# An antibody Fv against a DUF2190 family protein

The starting design is an antibody Fv that sits mainly on its light chain, with the heavy chain reaching in from one side. Its target is a DUF2190 family protein from Eubacteriales.

Target sequence: MNYNQIGDVTATFRTSGNVLVGDLVSLKENSTVQSAAADEEIIGVCVSKNGIYAGVQVRGGVTVACADSALKVGYRQLKAAADNKIALGTAGAYHLVVSVDTAAETAMVLL

Starting design: VH: QVQLVQSGAEVAKPGTSVKLSCKASGYTSTNYSDQWVKQRPGQGLEWIGTIYYEDGDTGYAQKFQGKATLTADKSSKTVYMHLSSLASEDSAVYYCARIEYGKPYSIVYWGQGTSVTVSS VL: DIVMTQSHLSMSTSLGDPVSITCKASQDVLFQLAWYQQKPGQSPRRLIYSARRQDIGVPDRFTGSGAGTDFTFTISSVQAEDLAVYYCQQHLRKLYTFGGGTKLEIK

Modelled complex:
């Protein structure tokens, strides 16, 4: 099953700090994203960069590395972990975990 | 400042076991993992396994399944590696490396290494 | 296990020249790739993580690039103190395997 580009929504944000394409991002302040720090809410993935502006995918499927071996399919509360990974949270938005690759320690999630 | 201190050099006979330790000082975070790495003289780095301190979760390289066991003792804030059924190929320097999480990017600290010599 | 392959065991270069070291993963590791430097008689030091990010205190001449299965580490202008063995390592949660290493020699 290929989930890429089906239902993807992107929006443009200003960046704070060194946001790179592929980063999970969080909101720092109004219309401004940063690379997501551990425990922060994930709002999307940086998919493009032009100067101090980033295109951020805020909806749709992404493959991300897991910091938590207990991650399972289904709706899960997720948070950022260090080094551009996701972890299970105890608060915040639910995201659909579509698949988990336990050998690679990655997951496909819908934002 | 975090310093990782590993236990002292070991000399052991074939077929026996050793238990190596790695401990940090001056630091209270529990959001970290410790990697253990083997390096034989003149050889490259071999990853042995990783232990996540808080939940005790572990992962091992296939080569070291059944050879190495990683444990954490929260009362002493020490991580241990047990090497079993020692053979001459286990003679090496063993490093612990700590990956600290809880910032946007991890921080890595290395211990000084522990020399293990297996001799008859 | 994920196998990390560095195709060159050693490389020779001159001071001030650029050098690039490559690393190939046996499967997709996204951006979860680090580069380590080990100087003679020393513990390893992480220079690059997440494929592209310099660790704290790492000089600007050390850069990394790549994603997925193909990665490159570059020293833009080699200095005498860069004599070392360089290792790639994938850093997915439980799978932290090293490449075989590439020894950099300075003419």
């Amino acid at each position: 099953m290929n989930y890429n580009q089906i239902g993807d929504v992107t929006a443009t944000f200003r960046t704070s700090g060194n946001v790179l394409v592929g980063d999970l991002v969080s909101l720092k302040e109004n219309s401004t994203v940063q690379s997501a720090a551990a425990d922060e809410e994930i709002i999307g993935v940086c998919v493009s960069k032009n100067g101090i502006y980033a295109g951020v995918q805020v909806r749709g499927g992404v493959t991300v590395a897991c910091a938590d071996s207990a991650l399972k399919v289904g709706y899960r509360q997720l948070k950022a972990a260090a080094d551009n990974k996701i972890a299970l949270g105890t608060a915040g938005a639910y995201h659909l975990v579509v698949s988990v690759d336990t050998a690679a320690e990655t997951a496909m999630v819908l934002l | 400042q975090v310093q990782l201190v590993q236990s002292g050099a070991e000399v052991a006979k074939p077929g026996t076991s050793v238990k190596l330790s790695c401990k940090a000082s001056g630091y209270t975070s529990t959001n970290y993992s410790d990697q253990w790495v083997k390096q034989r003289p003149g050889q490259g780095l071999e990853w042995i396994g990783t232990i996540y301190y808080e939940d005790g979760d572990t992962g091992y390289a296939q080569k070291f399944q059944g050879k190495a066991t990683l444990t954490a003792d929260k009362s002493s804030k020490t991580v241990y590696m047990h090497l079993s059924s020692l053979a001459s190929e286990d003679s090496a320097v063993y490093y612990c490396a700590r990956i600290e999480y809880g910032k946007p990017y991890s921080i890595v600290y290395w211990g000084q290494g522990t020399s293990v010599t297996v001799s008859s | 296990d994920i196998v990390m392959t560095q195709s060159h065991l050693s490389m020779s270069t001159s001071l001030g020249d650029p050098v690039s070291i490559t690393c190939k993963a046996s499967q997709d590791v996204l951006f979860q790739l680090a580069w380590y430097q080990q100087k003679p008689g020393q513990s390893p030091r992480r220079l690059i993580y997440s494929a592209r990010r310099q660790d704290i205190g790492v000089p600007d001449r050390f850069t990394g690039s790549g994603a997925g299965t193909d990665f490159t580490f570059t020293i833009s202008s080699v200095q005498a103190e860069d004599l070392a063995v360089y290792y790639c390592q994938q850093h997915l949660r439980k799978l932290y395997t090293f490449g075989g290493g590439t020894k950099l020699e300075i003419k």

Numbering runs sequentially along each chain, not by an antibody scheme. All structures and binding outcomes here are predictions, with no experiment behind them.

Light CDR-L2 lies along the target's Asn18 to Asp23, CDR-L1 covers Gly22 and Thr63 to Ala65, and CDR-L3 meets the loops around Ala67 and Ala104. Heavy CDR-H3 touches the target's Ala37 and Asp83. Each candidate is built on the best design so far, the current lead, and compared with it.

## The light chain along target residues 18 to 23

The first candidate is heavy Tyr105Phe + light Arg53Tyr; its predicted binding is greatly diminished. In the lead, light Arg53 forms a salt bridge with the target's Asp23, hydrogen-bonds to Ser35 and the Asn18 backbone, and rests against Leu20. Heavy Tyr105 only grazes the target. The variant cannot be placed reliably. Losing the arginine's charge is a plausible cause, but the swaps are not separated.

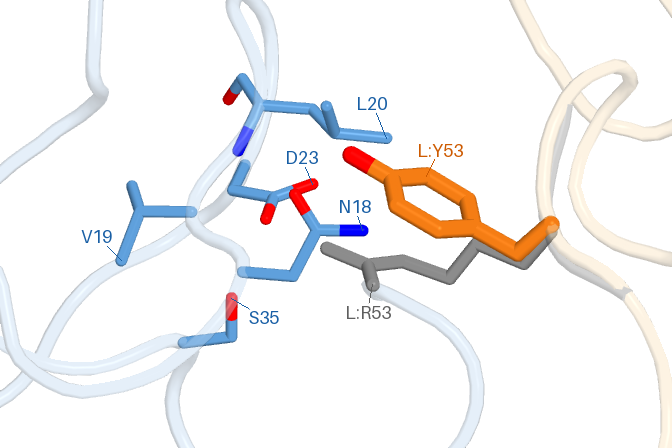
Light Arg53Tyr, overlaid on the earlier pose near target Asn18, Leu20, Asp23 and Ser35, with the old side chain gray, the new one orange and target residues blue. Dashes in these pictures mark polar contacts in a single prediction; some don't hold up in repeat predictions, and the text doesn't count them.

Upon light Phe31Tyr, the complex is predicted to form more readily, and this becomes the current lead. Either ring lies against the target's Gly22, where the absence of a side chain lets a flat group approach the backbone. The added hydroxyl gains no clear partner, so the contacts do not explain the improvement.

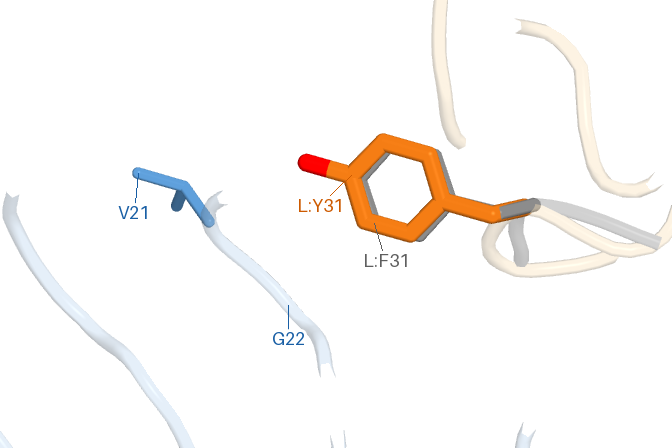
Light Phe31Tyr beside target Val21 and Gly22.

The predicted effect of heavy Tyr105Phe + light Arg53Pro is that binding gets much weaker. Again the model finds no dependable placement. Proline offers neither a charge for the target's Asp23 nor hydrogen-bond donors, and it constrains the loop, though the heavy swap may share the blame.

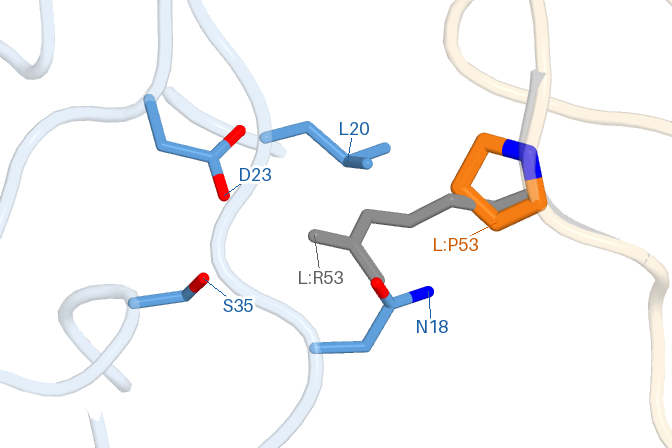
Light Arg53Pro, overlaid on the earlier pose near target Asn18, Leu20, Asp23 and Ser35.

Against the target, light Tyr31Phe + light Tyr96Leu is predicted to do worse than the current lead. Light Phe31 still covers the target's Gly22, while light position 96 loses its faint touch on Lys85. Light Arg52 gains a salt bridge to the target's Asp23, but light Arg93 lets go of Ala67. The result agrees with a preference for tyrosine at light 31, without excluding a cost from the other swap.

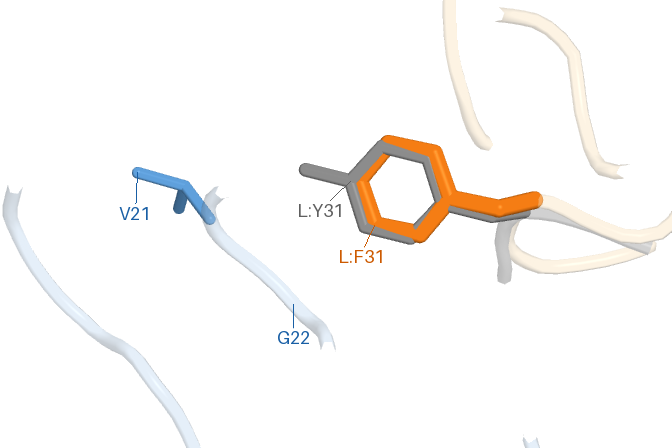
Light Tyr31Phe beside target Val21 and Gly22.

## CDR-H1 and CDR-L3

With heavy Tyr32Ser, predicted binding is preserved, and the lead stands. Neither residue holds a lasting contact with the target, which may be why this CDR-H1 ring is dispensable.

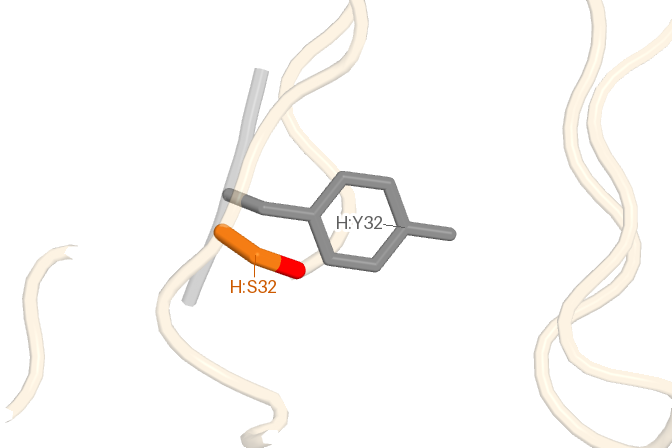
Heavy Tyr32Ser, with no target residue near enough to draw.

Upon light Arg93Leu, the complex is expected to form less readily. The arginine stretches across the target's Ala67, Asp68, Ser69 and Glu105 and hydrogen-bonds to the Ala67 backbone. Leucine reaches only Ala104 and Glu105. A long, positive donor seems to suit this acidic surface better than a shorter hydrocarbon.

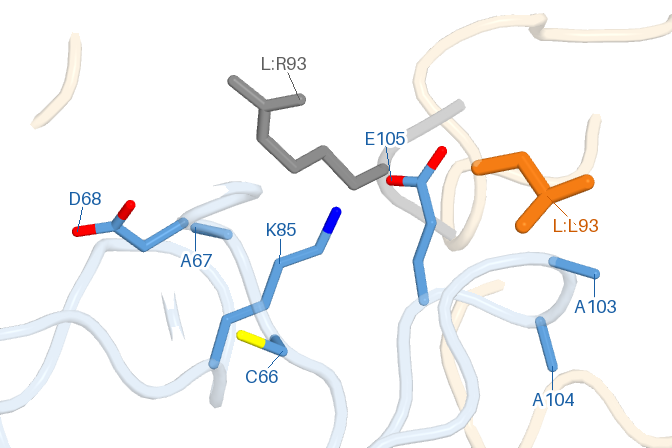
Light Arg93Leu among target Cys66 to Asp68, Lys85 and Ala103 to Glu105.

## The heavy loops and their light-chain neighbours

The computed effect of heavy Pro104Arg is that binding gets stronger, and the swap is carried forward. Proline in this CDR-H3 position simply leans on the target's Ala37. Arginine keeps that contact, hydrogen-bonds to Gln34 and the Ser35 backbone, and pairs its own backbone with that of Asp83. Next door, heavy Lys103 gains a backbone bond to the target's Ala38. The benefit probably combines new side-chain donors with a main chain freed from proline's ring.

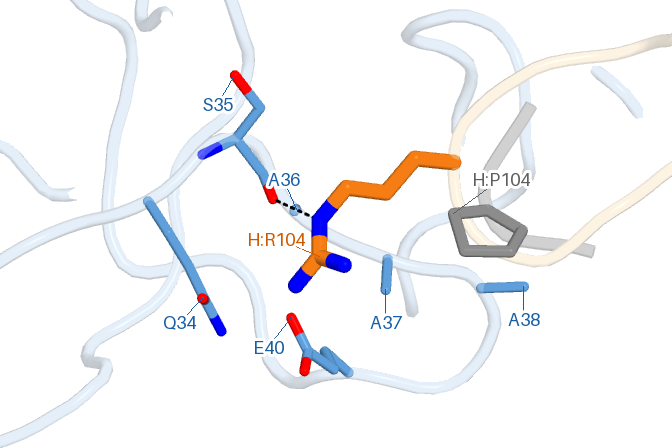
Heavy Pro104Arg beside target Gln34 to Ala38 and Glu40.

Heavy Gly102Phe + light Arg53Val fares worse than the current lead in prediction. Light Val53 only brushes the target's Leu20, giving up the bonds to Asp23 and Asn18. Heavy Phe102 stays as marginal as the glycine was. Heavy Lys103 gains a salt bridge to the target's Asp39, but heavy Arg104 and Ser106 lose backbone bonds to Asp83. Either swap could account for the decline.

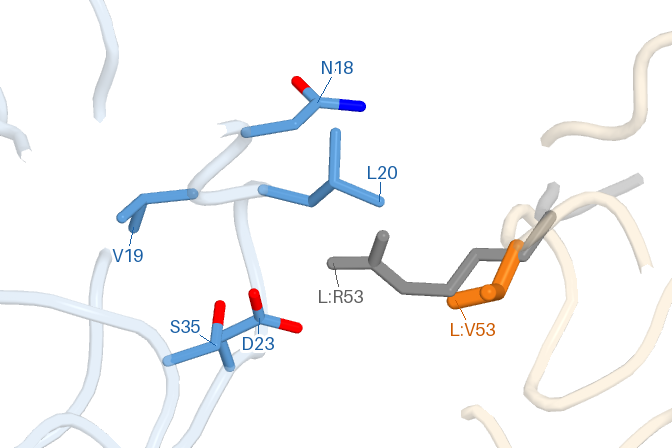
Light Arg53Val near target Asn18, Val19, Leu20, Asp23 and Ser35.

For heavy Tyr53Leu, modelled binding is diminished. This CDR-H2 position makes no sustained contact with the target before or after, and the only other difference is that light Leu30 now touches the target's Thr106. The contacts leave the loss unexplained.

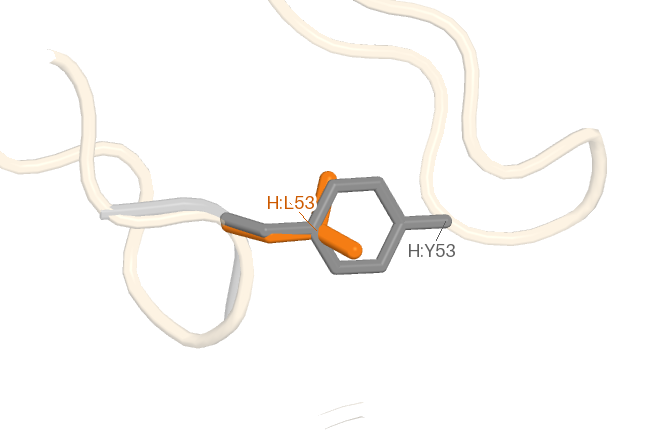
Heavy Tyr53Leu, with no target residue in drawing range.

Upon heavy Arg104Met + light Leu92Tyr, the complex is predicted to form far less readily. Heavy Met104 keeps the contact with the target's Ala37 but none of the hydrogen bonds. Light Tyr92 spreads from the target's Ala104 onto Ala65 and Thr106. The lost polar contacts may be responsible, or the larger ring may fit poorly; this pair cannot tell us which.

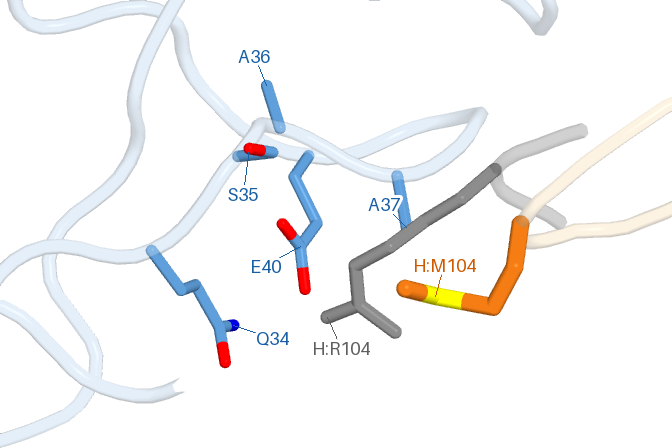
Heavy Arg104Met beside target Gln34 to Ala37 and Glu40.

## CDR-L3, CDR-L2 and CDR-H3

Light Lys94Phe is expected to make binding neither stronger nor weaker, and it is not kept. The lysine's salt bridge to the target's Glu105 gives way to a ring lying against Ser69 and Glu105. The new packing may offset the lost charge pair, or neither may contribute much.

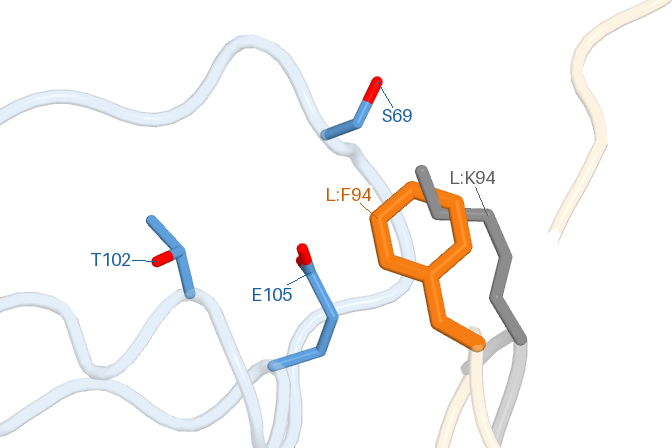
Light Lys94Phe near target Ser69, Thr102 and Glu105.

Against the target, light Arg53Gly is predicted to perform far worse than the current lead. The contacts with the target's Asn18, Leu20 and Asp23 all vanish, and heavy Asp57 also loses its hydrogen bond to Ser69. Here light 53 changes alone, so the cost belongs to this position. Tyrosine, proline, valine and glycine all lack the arginine's charge and multiple donors, which suggests that this chemistry anchors CDR-L2.

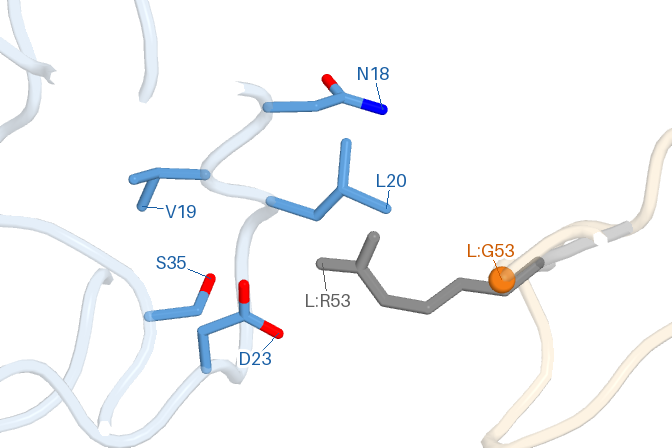
Light Arg53Gly near target Asn18, Val19, Leu20, Asp23 and Ser35.

With heavy Lys103Val + light Leu95Lys, predicted binding is enhanced, and both swaps enter the lead. Heavy Val103 keeps the backbone bond to the target's Ala38, which needs no particular side chain. Light position 95 goes from skimming the target's Ala103 and Ala104 to no stable contact. Heavy Arg104 settles against the target's Ser35 but releases Gln34, and heavy Asp57 releases Ser69. These shifts do not clearly explain the gain, and neither swap can take the credit alone.

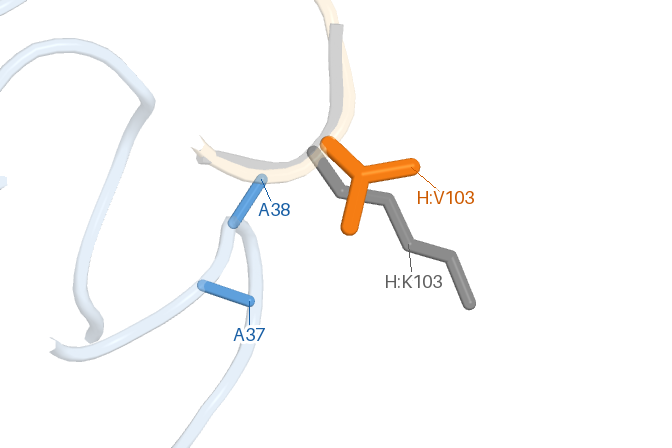
Heavy Lys103Val beside target Ala37 and Ala38.

Upon light Leu92Ile, the modelled complex forms less readily. Isoleucine retains the contact with the target's Ala104 and adds Glu105, so lost contact is not the explanation. Branching closer to the backbone may suit this spot less well than leucine's shape.

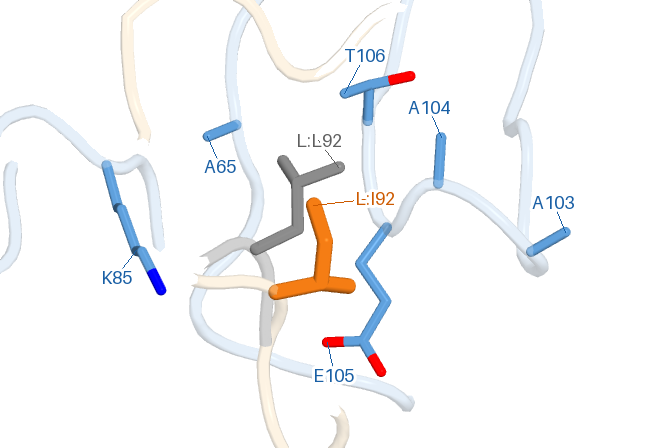
Light Leu92Ile among target Ala65, Lys85 and Ala103 to Thr106.

The predicted effect of heavy Tyr105Val is that binding gets weaker. Tyrosine lightly touches the target's Ser35, Ala82 and Asp83, and valine only the last two. Heavy Arg104 regains its bond to the target's Gln34, evidently without making up the difference. The ring may help support CDR-H3, though such slight contacts cannot establish that.

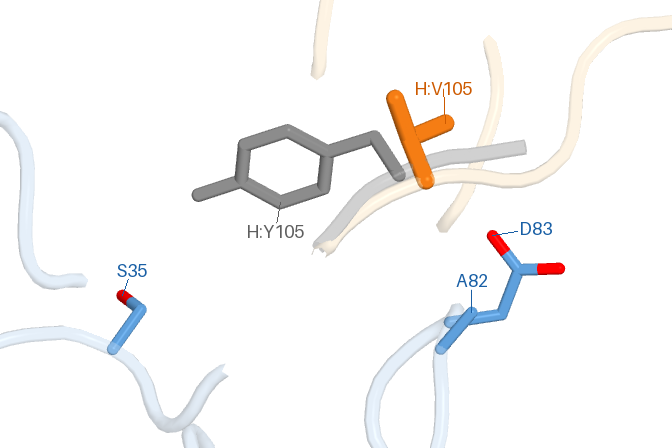
Heavy Tyr105Val near target Ser35, Ala82 and Asp83.

## What this target wants

The best design carries heavy Lys103Val + heavy Pro104Arg + light Phe31Tyr + light Leu95Lys. Its predicted binding is far better than the start's, and its interface is modelled with confidence.

Final design: VH: QVQLVQSGAEVAKPGTSVKLSCKASGYTSTNYSDQWVKQRPGQGLEWIGTIYYEDGDTGYAQKFQGKATLTADKSSKTVYMHLSSLASEDSAVYYCARIEYGVRYSIVYWGQGTSVTVSS VL: DIVMTQSHLSMSTSLGDPVSITCKASQDVLYQLAWYQQKPGQSPRRLIYSARRQDIGVPDRFTGSGAGTDFTFTISSVQAEDLAVYYCQQHLRKKYTFGGGTKLEIK

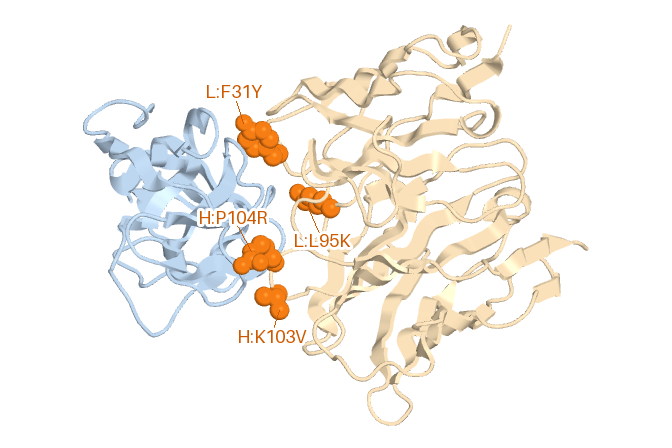
The final complex, with the target pale blue, the binder pale orange and side chains that differ from the start as orange spheres.

The predictions favor arginines that reach the target's backbone and polar groups: light 53 at Asn18 and Asp23, light 93 at Ala67 and the acidic Asp68 and Glu105, and heavy 104 at Ser35. They also favor light Tyr31 over the target's Val21 and Gly22, light Leu92 against Ala104, and a CDR-H3 backbone that bonds to Ala38 and Asp83. Heavy Val103 and light Lys95 are supported only as a pair.

Light Leu30, Gln32, Arg52 and His91 and heavy Ser106 complete the interface, but are never varied. Heavy 32 tolerates serine, and light 94 tolerates phenylalanine.

The predictions argue against replacing those arginines with uncharged residues, against proline at heavy 104, and against isoleucine at light 92. They also discourage trading heavy Tyr53 or Tyr105 for a smaller aliphatic residue, even though these rings make little or no contact with the target.